# Nanobody contacts on an ATP-dependent zinc protease from Coxiellaceae

An aspartate in a short helix gives this site its clearest handle: a negative charge that a binder can meet with a positive one. Around it lie a stretch of loop with an exposed asparagine, and neighbouring strands that offer both greasy side chains and a lysine. The target is an ATP-dependent zinc protease from Coxiellaceae, and the sequence shown may be one domain of it. The binder is a nanobody, a single antibody domain that reaches its target mainly through three loops, CDR1, CDR2 and CDR3. Structures and binding effects alike are computed here, not measured.

Target sequence: MGWREWLTLPDLGVNHIKAKIDTGAKTSALHASSINIIKEGKNNYLHFQLFPVEKNNQVVISCKTDDILGQKLITNSSGHKELRYTIKTNIILGNRCWPIEITLTNRDKMGFRMLLGRSALQNTIINPNQSFLASQKGEVQ

Starting nanobody: QVQLVESGGGLVQVGGSLRLSCVVSGSLFSRGIVGWYRQAPGKRREMVADIASNGNRQYAGSVKGRFTISRDNAKKTSYLQMNNVKPEDTGVYYCRLAYGEKYWGQGTQVTVSS

Modelled complex:
Amino acid sequence: MGWREWLTLPDLGVNHIKAKIDTGAKTSALHASSINIIKEGKNNYLHFQLFPVEKNNQVVISCKTDDILGQKLITNSSGHKELRYTIKTNIILGNRCWPIEITLTNRDKMGFRMLLGRSALQNTIINPNQSFLASQKGEVQ
Amino acid sequence: QVQLVESGGGLVQVGGSLRLSCVVSGSLFSRGIVGWYRQAPGKRREMVADIASNGNRQYAGSVKGRFTISRDNAKKTSYLQMNNVKPEDTGVYYCRLAYGEKYWGQGTQVTVSS
Repeated sequence: MGWREWLTLPDLGVNHIKAKIDTGAKTSALHASSINIIKEGKNNYLHFQLFPVEKNNQVVISCKTDDILGQKLITNSSGHKELRYTIKTNIILGNRCWPIEITLTNRDKMGFRMLLGRSALQNTIINPNQSFLASQKGEVQ
Repeated sequence: QVQLVESGGGLVQVGGSLRLSCVVSGSLFSRGIVGWYRQAPGKRREMVADIASNGNRQYAGSVKGRFTISRDNAKKTSYLQMNNVKPEDTGVYYCRLAYGEKYWGQGTQVTVSS
């Protein structure tokens, strides 16, 4: 795969989102806003907003999931601690579909809405000088 | 506002074919990911197939090569062509639209008989 790829998040209804391959991190990250837990009946749902189009924040997907794995206190790159929720969701890259654990964060930095960490990558080779290698191999139709 | 209506379920013989249809009301069809899920008695609902708005398809391993998902954006309809059906394909088949949230149809029964 390249150092960045196009992904689909089928259970969140995201057809197309660019992800950076981040071997420096164990856990994947997804930029989201308005992150909160809402109780609906007997179930807890995590509500959040996604902005999958990097240059068009008018495209907003309002998400709801009950696939909540937990919450973690995370130290960010500036040394501040914040509470983050981790969800389980499937990703599609090229012809492959598999579940990942991904942490929701309010981190719209360096043009990437999504980072894939080491736990989402198995038996993969990363070309640091190429982009969109695996995502070009998906069949259309 | 979003409503999904499945049709085409019924009785089919082992090795036979059946085509399921799902008509989706509202504007989200063209933007969302459409899928088919199934639930056998006593089992959890499982993914059968998904099709993204760009036409990319994914299949459960148990149906790959036998089932084909498609979509017709003009009719706001998704199809599941079921070929060479097996007894383990018996269950209630649900249409799903995903766009942030998940929207489900009421389901259609498929029964595979010998």

Residues are numbered sequentially along each chain as shown, not by an antibody scheme. The aspartate is Asp11 of the target, and in the starting model binder Arg96, in CDR3, forms a salt bridge with it. The side chain of Arg96 also hydrogen-bonds to the backbone of target Pro10. Nearby in CDR3, the backbone of binder Gly100 pairs with the backbones of target Leu12 and Lys64, while binder Glu101 forms a salt bridge with target Lys64. CDR1 and CDR2 cover the loop around target Asn15 and the strand residues Ile92 and Cys97. This starting nanobody is the first incumbent, and each design below is compared with the incumbent of its moment.

## CDR3 at Ile61 and CDR1 at the Pro10–Asn15 stretch

The first design carries Y99H. Tyr99 sits in CDR3 and packs on target Ile61, a greasy residue in a strand. With histidine there, computed binding goes down plainly, and the incumbent stays. His99 still packs on Ile61, so the contact survives in kind. A likely reason is that histidine's ring is smaller and more polar than tyrosine's, and suits a greasy neighbour less well.

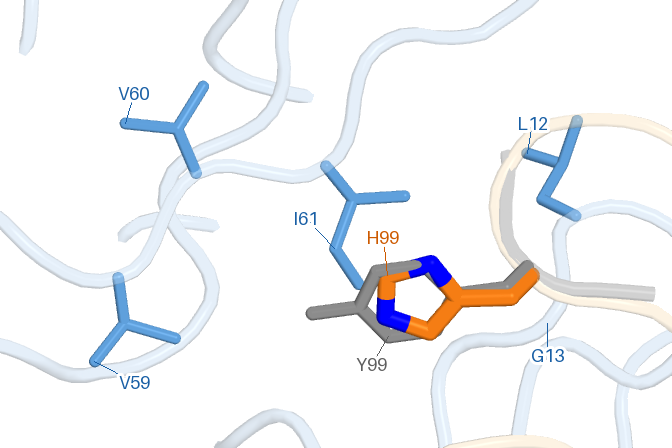
Close-up of Y99H, with the old side chain in gray, the new one in orange and target residues Leu12, Gly13, Val59, Val60 and Ile61 in blue. In every panel, a dashed line is a polar contact in that particular model; the text counts only contacts that most of the models share.

The next design turns to CDR1 with I33S. Ile33 packs on three target residues, Pro10, Gly13 and Asn15. The swap sends computed binding sharply down, and the incumbent is kept. Ser33 does little more than graze Pro10. Two hydrogen bonds also disappear, the one from the backbone of binder Arg31 to target Asn15 and the one from the side chain of Arg96 to the backbone of Pro10, while binder Met47 gains packing on target Cys97. Serine is small and polar, so it probably cannot replace the greasy bulk of isoleucine.

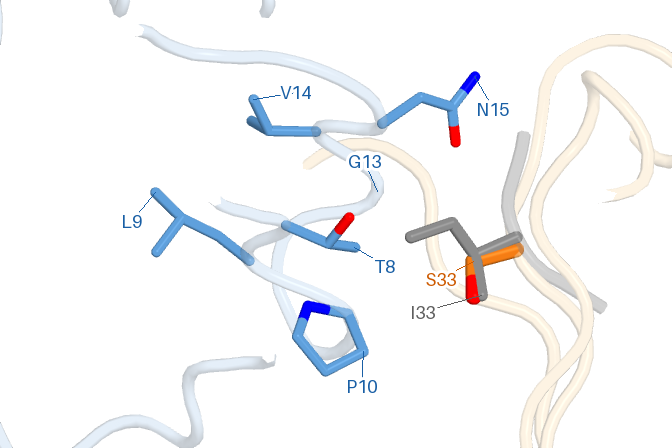
Close-up of I33S, with target residues Thr8, Leu9, Pro10, Gly13, Val14 and Asn15 drawn.

Two swaps come together in the following design, I33V and K102L. Ile33 has the packing just described, and Lys102, in CDR3, lies at the margin of two acidic target residues, Asp11 and Asp67. Computed binding drops a long way, so neither swap is carried forward. The model finds no placement reliable enough for new contacts to be read. Leucine gives up a positive charge near two negative ones, which may contribute, but the pair cannot be separated.

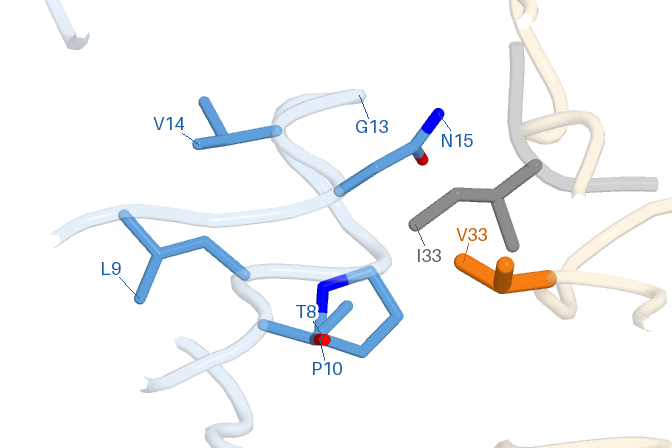
Close-up of I33V, with target residues Thr8, Leu9, Pro10, Gly13, Val14 and Asn15 drawn.

I33V appears again, this time beside Q58L. Gln58 is in CDR2 and packs on target Ile92 and Cys97, at the other side of the interface from CDR3. Again there is a large fall in computed binding, and the incumbent remains in place. No trustworthy pose emerges, so the contacts offer no explanation. Valine is only slightly smaller than isoleucine and leucine is greasy, so simple chemistry does not account for the size of the loss either.

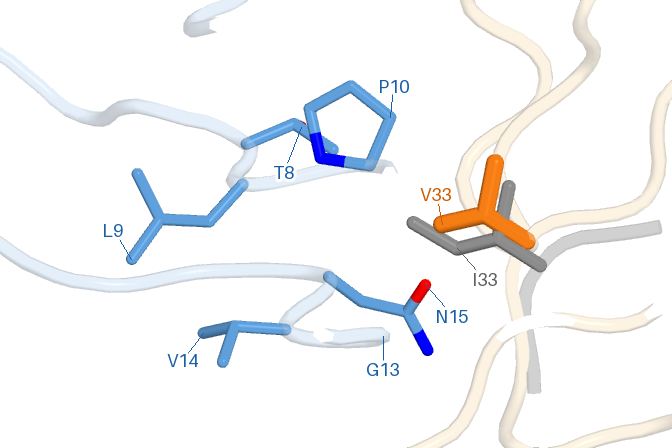
Close-up of I33V in the design that also carries Q58L, with target residues Thr8, Leu9, Pro10, Gly13, Val14 and Asn15 drawn.

The same two positions change once more, with I33F and Q58P. Ile33 still covers Pro10, Gly13 and Asn15 in the incumbent, and Gln58 still covers Ile92 and Cys97. Computed binding goes far down, and both swaps are dropped. The placement is too uncertain to show what Phe33 or Pro58 would touch. Phenylalanine is bulkier than isoleucine and proline is a rigid residue; either could disturb the fit, and the design does not say which does.

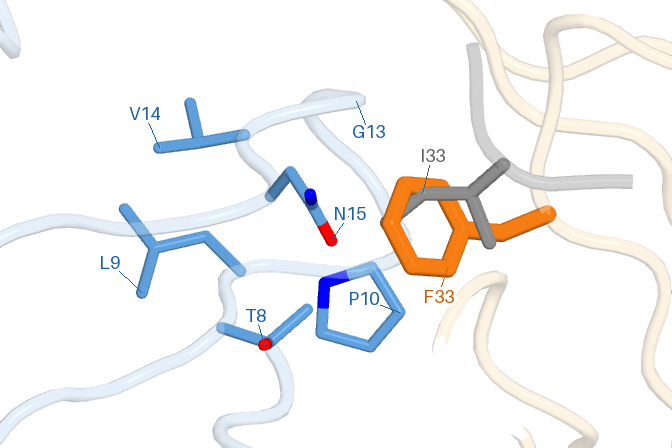
Close-up of I33F, with target residues Thr8, Leu9, Pro10, Gly13, Val14 and Asn15 drawn.

## CDR2 at Asn15 and Ile92, with CDR3 at Ile61

S53G and R57K are both CDR2 swaps. Ser53 holds target Asn15 twice, with a hydrogen bond from its backbone and another from its side chain. Arg57 only skirts target Val140 and Gln141. Computed binding goes down plainly, and the incumbent stands. Gly53 keeps the backbone hydrogen bond but has no side chain to supply the other, while Lys57 makes no lasting contact with the target. The missing side-chain bond is a plausible cause, though the arginine swap may share in the loss.

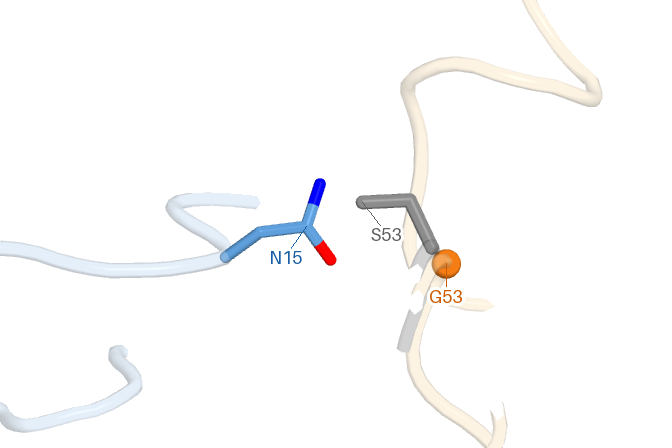
Close-up of S53G, with target residue Asn15 drawn.

Position 99 returns with Y99A, made alone. Tyr99, as before, packs on target Ile61. Here computed binding goes down by a large margin, and tyrosine is retained. Ala99 lies near Leu12, Gly13, Ile61 and Ser62 but makes only faint contact with them, and the salt bridge between binder Glu101 and target Lys64 is lost as well. The probable reason is size: alanine is too small to fill the space of a tyrosine ring.

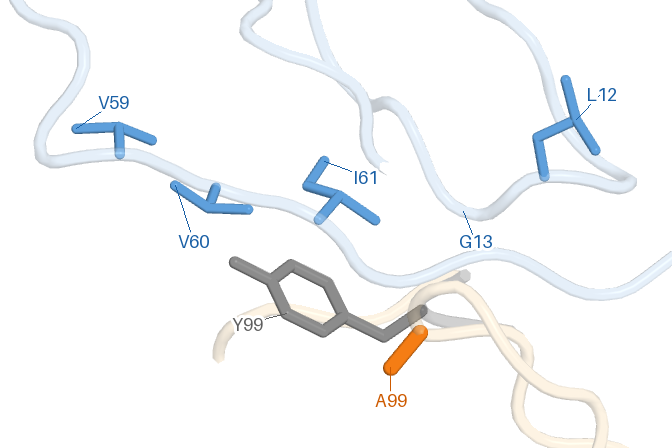
Close-up of Y99A, with target residues Leu12, Gly13, Val59, Val60 and Ile61 drawn.

Q58F is a single swap in CDR2, replacing the glutamine that packs on target Ile92 and Cys97. Computed binding goes up plainly, and this design becomes the incumbent, with Phe58 carried forward. The new ring packs on Ile92, but its contact with Cys97 is no longer seen. Elsewhere, Ile33 stops packing on Pro10, and Arg96 loses its hydrogen bond to the Pro10 backbone. The gain therefore does not come from a longer list of contacts; a greasy aromatic ring may simply suit Ile92 better than a polar amide.

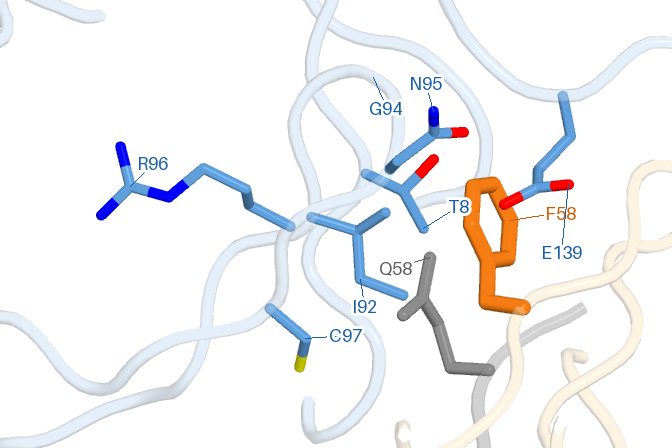
Close-up of Q58F, with target residues Thr8, Ile92, Gly94, Asn95, Arg96, Cys97 and Glu139 drawn.

From this new incumbent, the next design combines I33E with F58K. Ile33 now packs on target Gly13 and Asn15, and Phe58 packs on Ile92. Computed binding falls heavily, and the incumbent holds. The model cannot place the variant with confidence, so no new contacts can be described. Both swaps put a charge where a greasy side chain had been, which is a reasonable suspicion for the loss, but their shares are unknown.

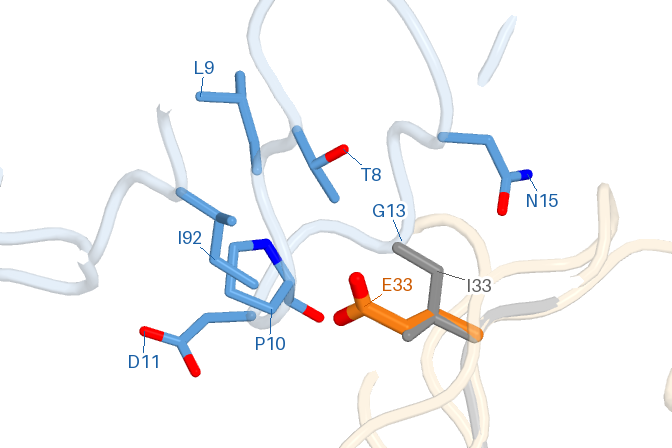
Close-up of I33E, laid onto the earlier design's pose, with target residues Thr8, Leu9, Pro10, Asp11, Gly13, Asn15 and Ile92 drawn.

S53T tests the Asn15 contact with a swap made alone. Ser53 still gives target Asn15 both its backbone and its side-chain hydrogen bond. With threonine, computed binding goes down plainly, and serine is kept. Thr53 retains the backbone bond and packs on Asn15, but the side-chain hydrogen bond is absent. Threonine still has a hydroxyl, so the extra bulk of its methyl group may be what spoils the arrangement.

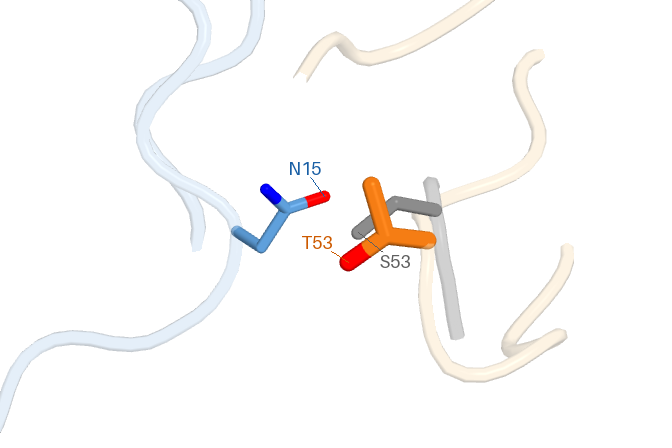
Close-up of S53T, with target residue Asn15 drawn.

## CDR2 over Thr8 and His16, with CDR1 and CDR3 alongside

A52L and N54D arrive together in CDR2. Ala52 just reaches target Asn15, and Asn54 just reaches target Gln141. This time computed binding goes up plainly, and the design takes over as the incumbent with both swaps in place. Leu52 packs on target Thr8 and Asn15, Asp54 hydrogen-bonds to target His16, and binder Ala98 now packs on Asp11. There are losses too: the Arg31 backbone bond to Asn15, the packing of Ile33 on Asn15, and the salt bridge between Glu101 and Lys64. Leucine's larger greasy side chain probably helps it cover more of the target, but the pair alone does not divide the credit.

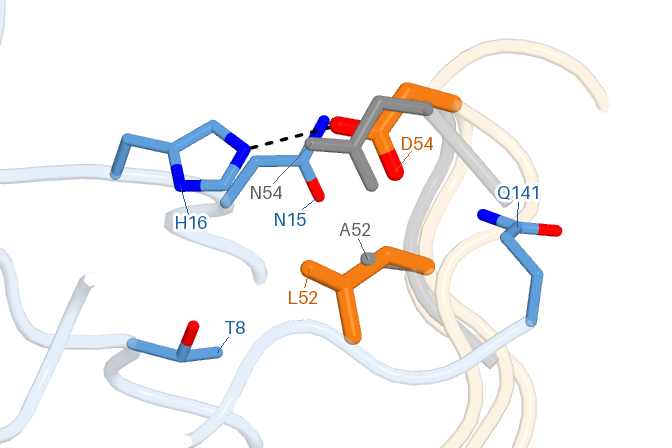
Close-up of A52L and N54D, with target residues Thr8, Asn15, His16 and Gln141 drawn.

The next design pairs F58D with K102G. Phe58 packs on target Ile92, and Lys102 now packs on target Asp11. Computed binding plunges, and both original residues stay. No dependable pose is available for the variant. Aspartate puts a charge beside a greasy isoleucine, and glycine removes a positive side chain from beside an acid; both would be expected to hurt, though neither is tested alone here.

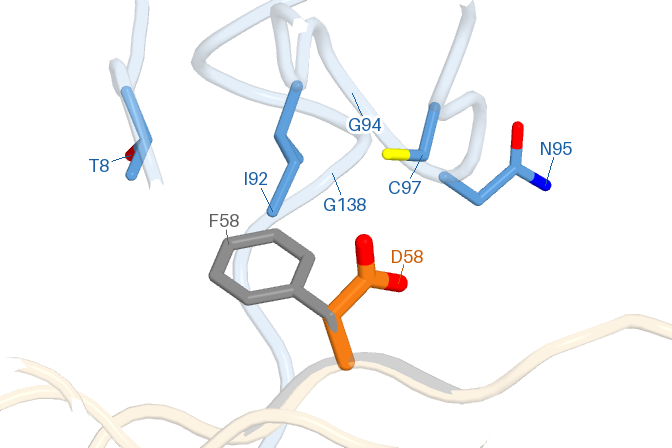
Close-up of F58D, laid onto the earlier design's pose, with target residues Thr8, Ile92, Gly94, Asn95, Cys97 and Gly138 drawn.

I33D is made alone. In the current incumbent, Ile33 packs only on target Gly13. Even so, computed binding goes down sharply, and isoleucine remains. The model offers no firm position for Asp33. A charged side chain in place of a greasy one is the likely problem, although the single contact to Gly13 seems too modest to explain so large a drop.

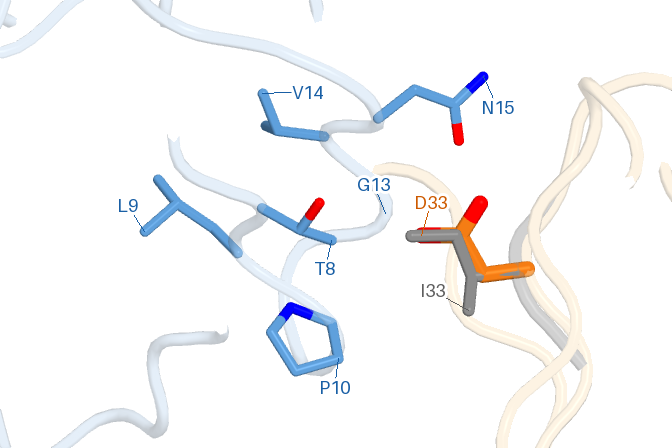
Close-up of I33D, laid onto the earlier design's pose, with target residues Thr8, Leu9, Pro10, Gly13, Val14 and Asn15 drawn.

L52A restores the original alanine at position 52 while leaving Asp54 in place. Leu52 packs on target Thr8 and Asn15. Computed binding goes down by a large amount, so leucine is retained. Ala52 only brushes Asn15, the pose shifts, and Ala98 loses its packing on Asp11. This isolates one half of the earlier pair: with Asp54 present, the leucine matters greatly to the prediction, probably because alanine is too short to cover the same surface. What Asp54 adds by itself remains open.

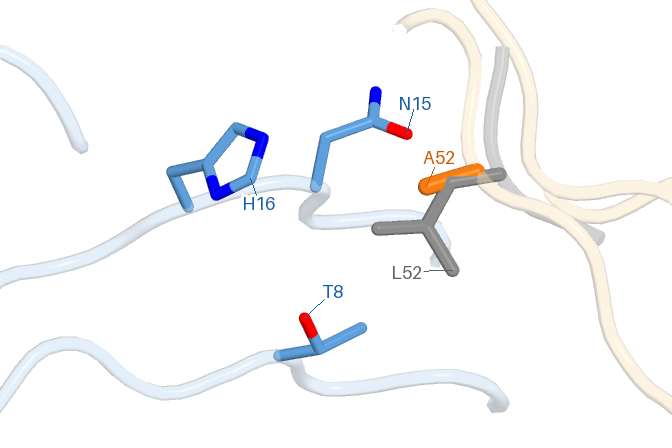
Close-up of L52A, with target residues Thr8, Asn15 and His16 drawn.

## CDR3 at Asp11 and Lys64, and CDR2 at Gln141

R96M and G100F change two central CDR3 residues at once. Arg96 forms the salt bridge with target Asp11, and Gly100 pairs backbone to backbone with target Leu12 and Lys64. Computed binding goes far down, and the incumbent is unchanged. Met96 finds no stable partner. Phe100 packs on target Gln49 and Val60, and its backbone pairs instead with Val60 and Ser62, in a pose that differs from the incumbent's. Methionine has no charge with which to answer Asp11, a probable part of the loss, but the effect of the phenylalanine cannot be separated from it.

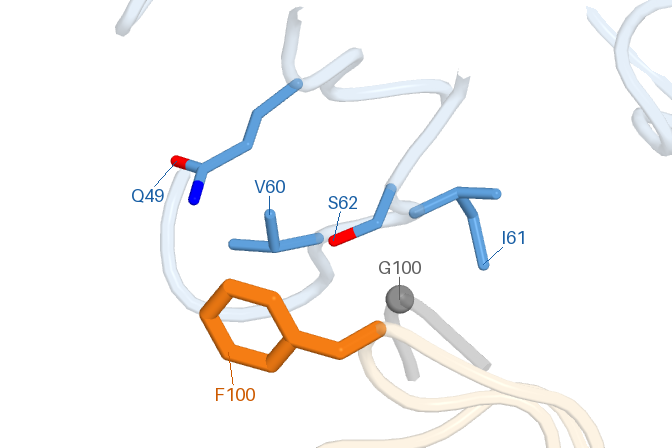
Close-up of G100F, with the old binder laid onto the new pose and target residues Gln49, Val60, Ile61 and Ser62 drawn.

G55P and R57M then change the edge of CDR2. Gly55 lies loosely against target Gln141, and Arg57 loosely against Val140 and Gln141. Despite these light contacts, computed binding drops steeply, and neither swap is kept. The variant has no pose firm enough to interpret. Proline restricts a backbone that glycine leaves flexible, which could upset the loop, but the contacts themselves do not explain the size of the fall.

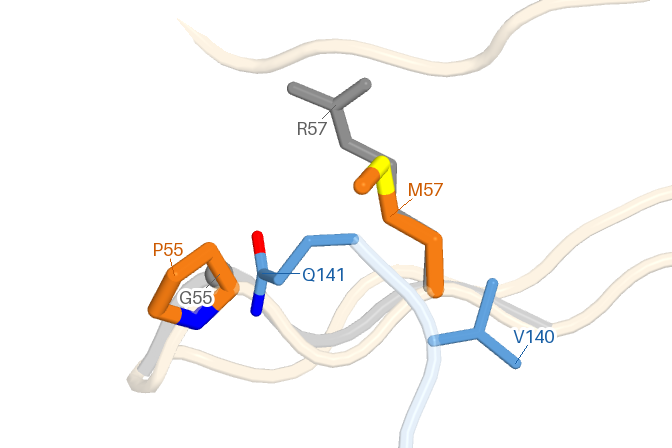
Close-up of R57M and G55P, laid onto the earlier design's pose, with target residues Val140 and Gln141 drawn.

## The assembled interface

The best design overall carries Q58F, A52L and N54D, and its computed binding is far above that of the starting nanobody. The interface is modelled with confidence, though that is not evidence of real binding.

Best design: QVQLVESGGGLVQVGGSLRLSCVVSGSLFSRGIVGWYRQAPGKRREMVADILSDGNRFYAGSVKGRFTISRDNAKKTSYLQMNNVKPEDTGVYYCRLAYGEKYWGQGTQVTVSS

In this model, Arg96 keeps its salt bridge with target Asp11, where Ala98 and Lys102 also pack. Tyr99 covers Ile61, Gly100 pairs with the backbones of Leu12 and Lys64, and Glu101 packs on Lys64. From CDR2, Leu52 covers Thr8 and Asn15, Ser53 holds Asn15 with both hydrogen bonds, Asp54 bonds to His16, Asn56 bonds to Gln141, and Phe58 packs on Ile92. Ile33 rests on Gly13, and Met47, from the framework, on Cys97.

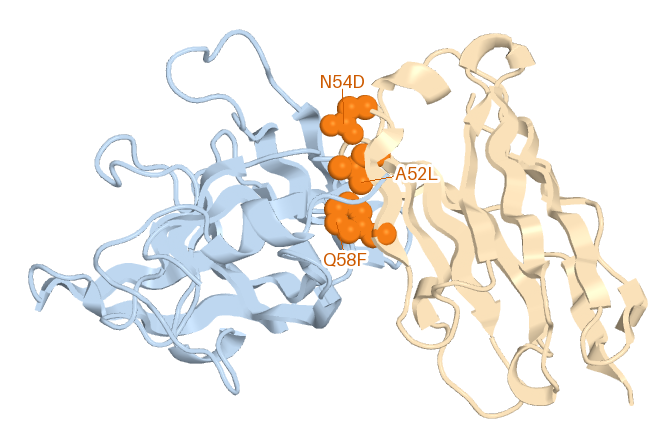
The whole complex, with the target in pale blue, the binder in pale orange and the side chains that differ from the start as orange spheres.

## What this target wants from a binder

The predictions favor a greasy side chain of good size at binder position 52, over target Thr8 and Asn15, and an aromatic one at position 58, against Ile92. Leucine at 52 is supported by its reversal to alanine, and phenylalanine at 58 by a swap made alone. Leucine, proline, lysine and aspartate at 58 all coincide with large predicted losses, but always beside another swap.

At position 33 the predictions favor keeping isoleucine. Serine and aspartate each fail alone in the computation; valine, phenylalanine and glutamate appear only in pairs, so their own effects stay uncertain. At position 99 they favor tyrosine against Ile61, with histidine a plain step down and alanine a large one.

Serine at 53 is favored for its two hydrogen bonds to Asn15: threonine is worse alone, and glycine is worse in a pair. Asp54 is worth keeping for its modelled bond to His16, though its separate value is untested.

Around Asp11, positive charge is the sensible choice. Keeping Arg96 and Lys102 agrees with every prediction, as does keeping Gly100 where the backbones pair, but none of these three is tested alone. The same caution applies to Gly55 and Arg57. What the predictions most clearly advise against is a small or charged residue at 33, and a shrunken side chain at 52 or 99.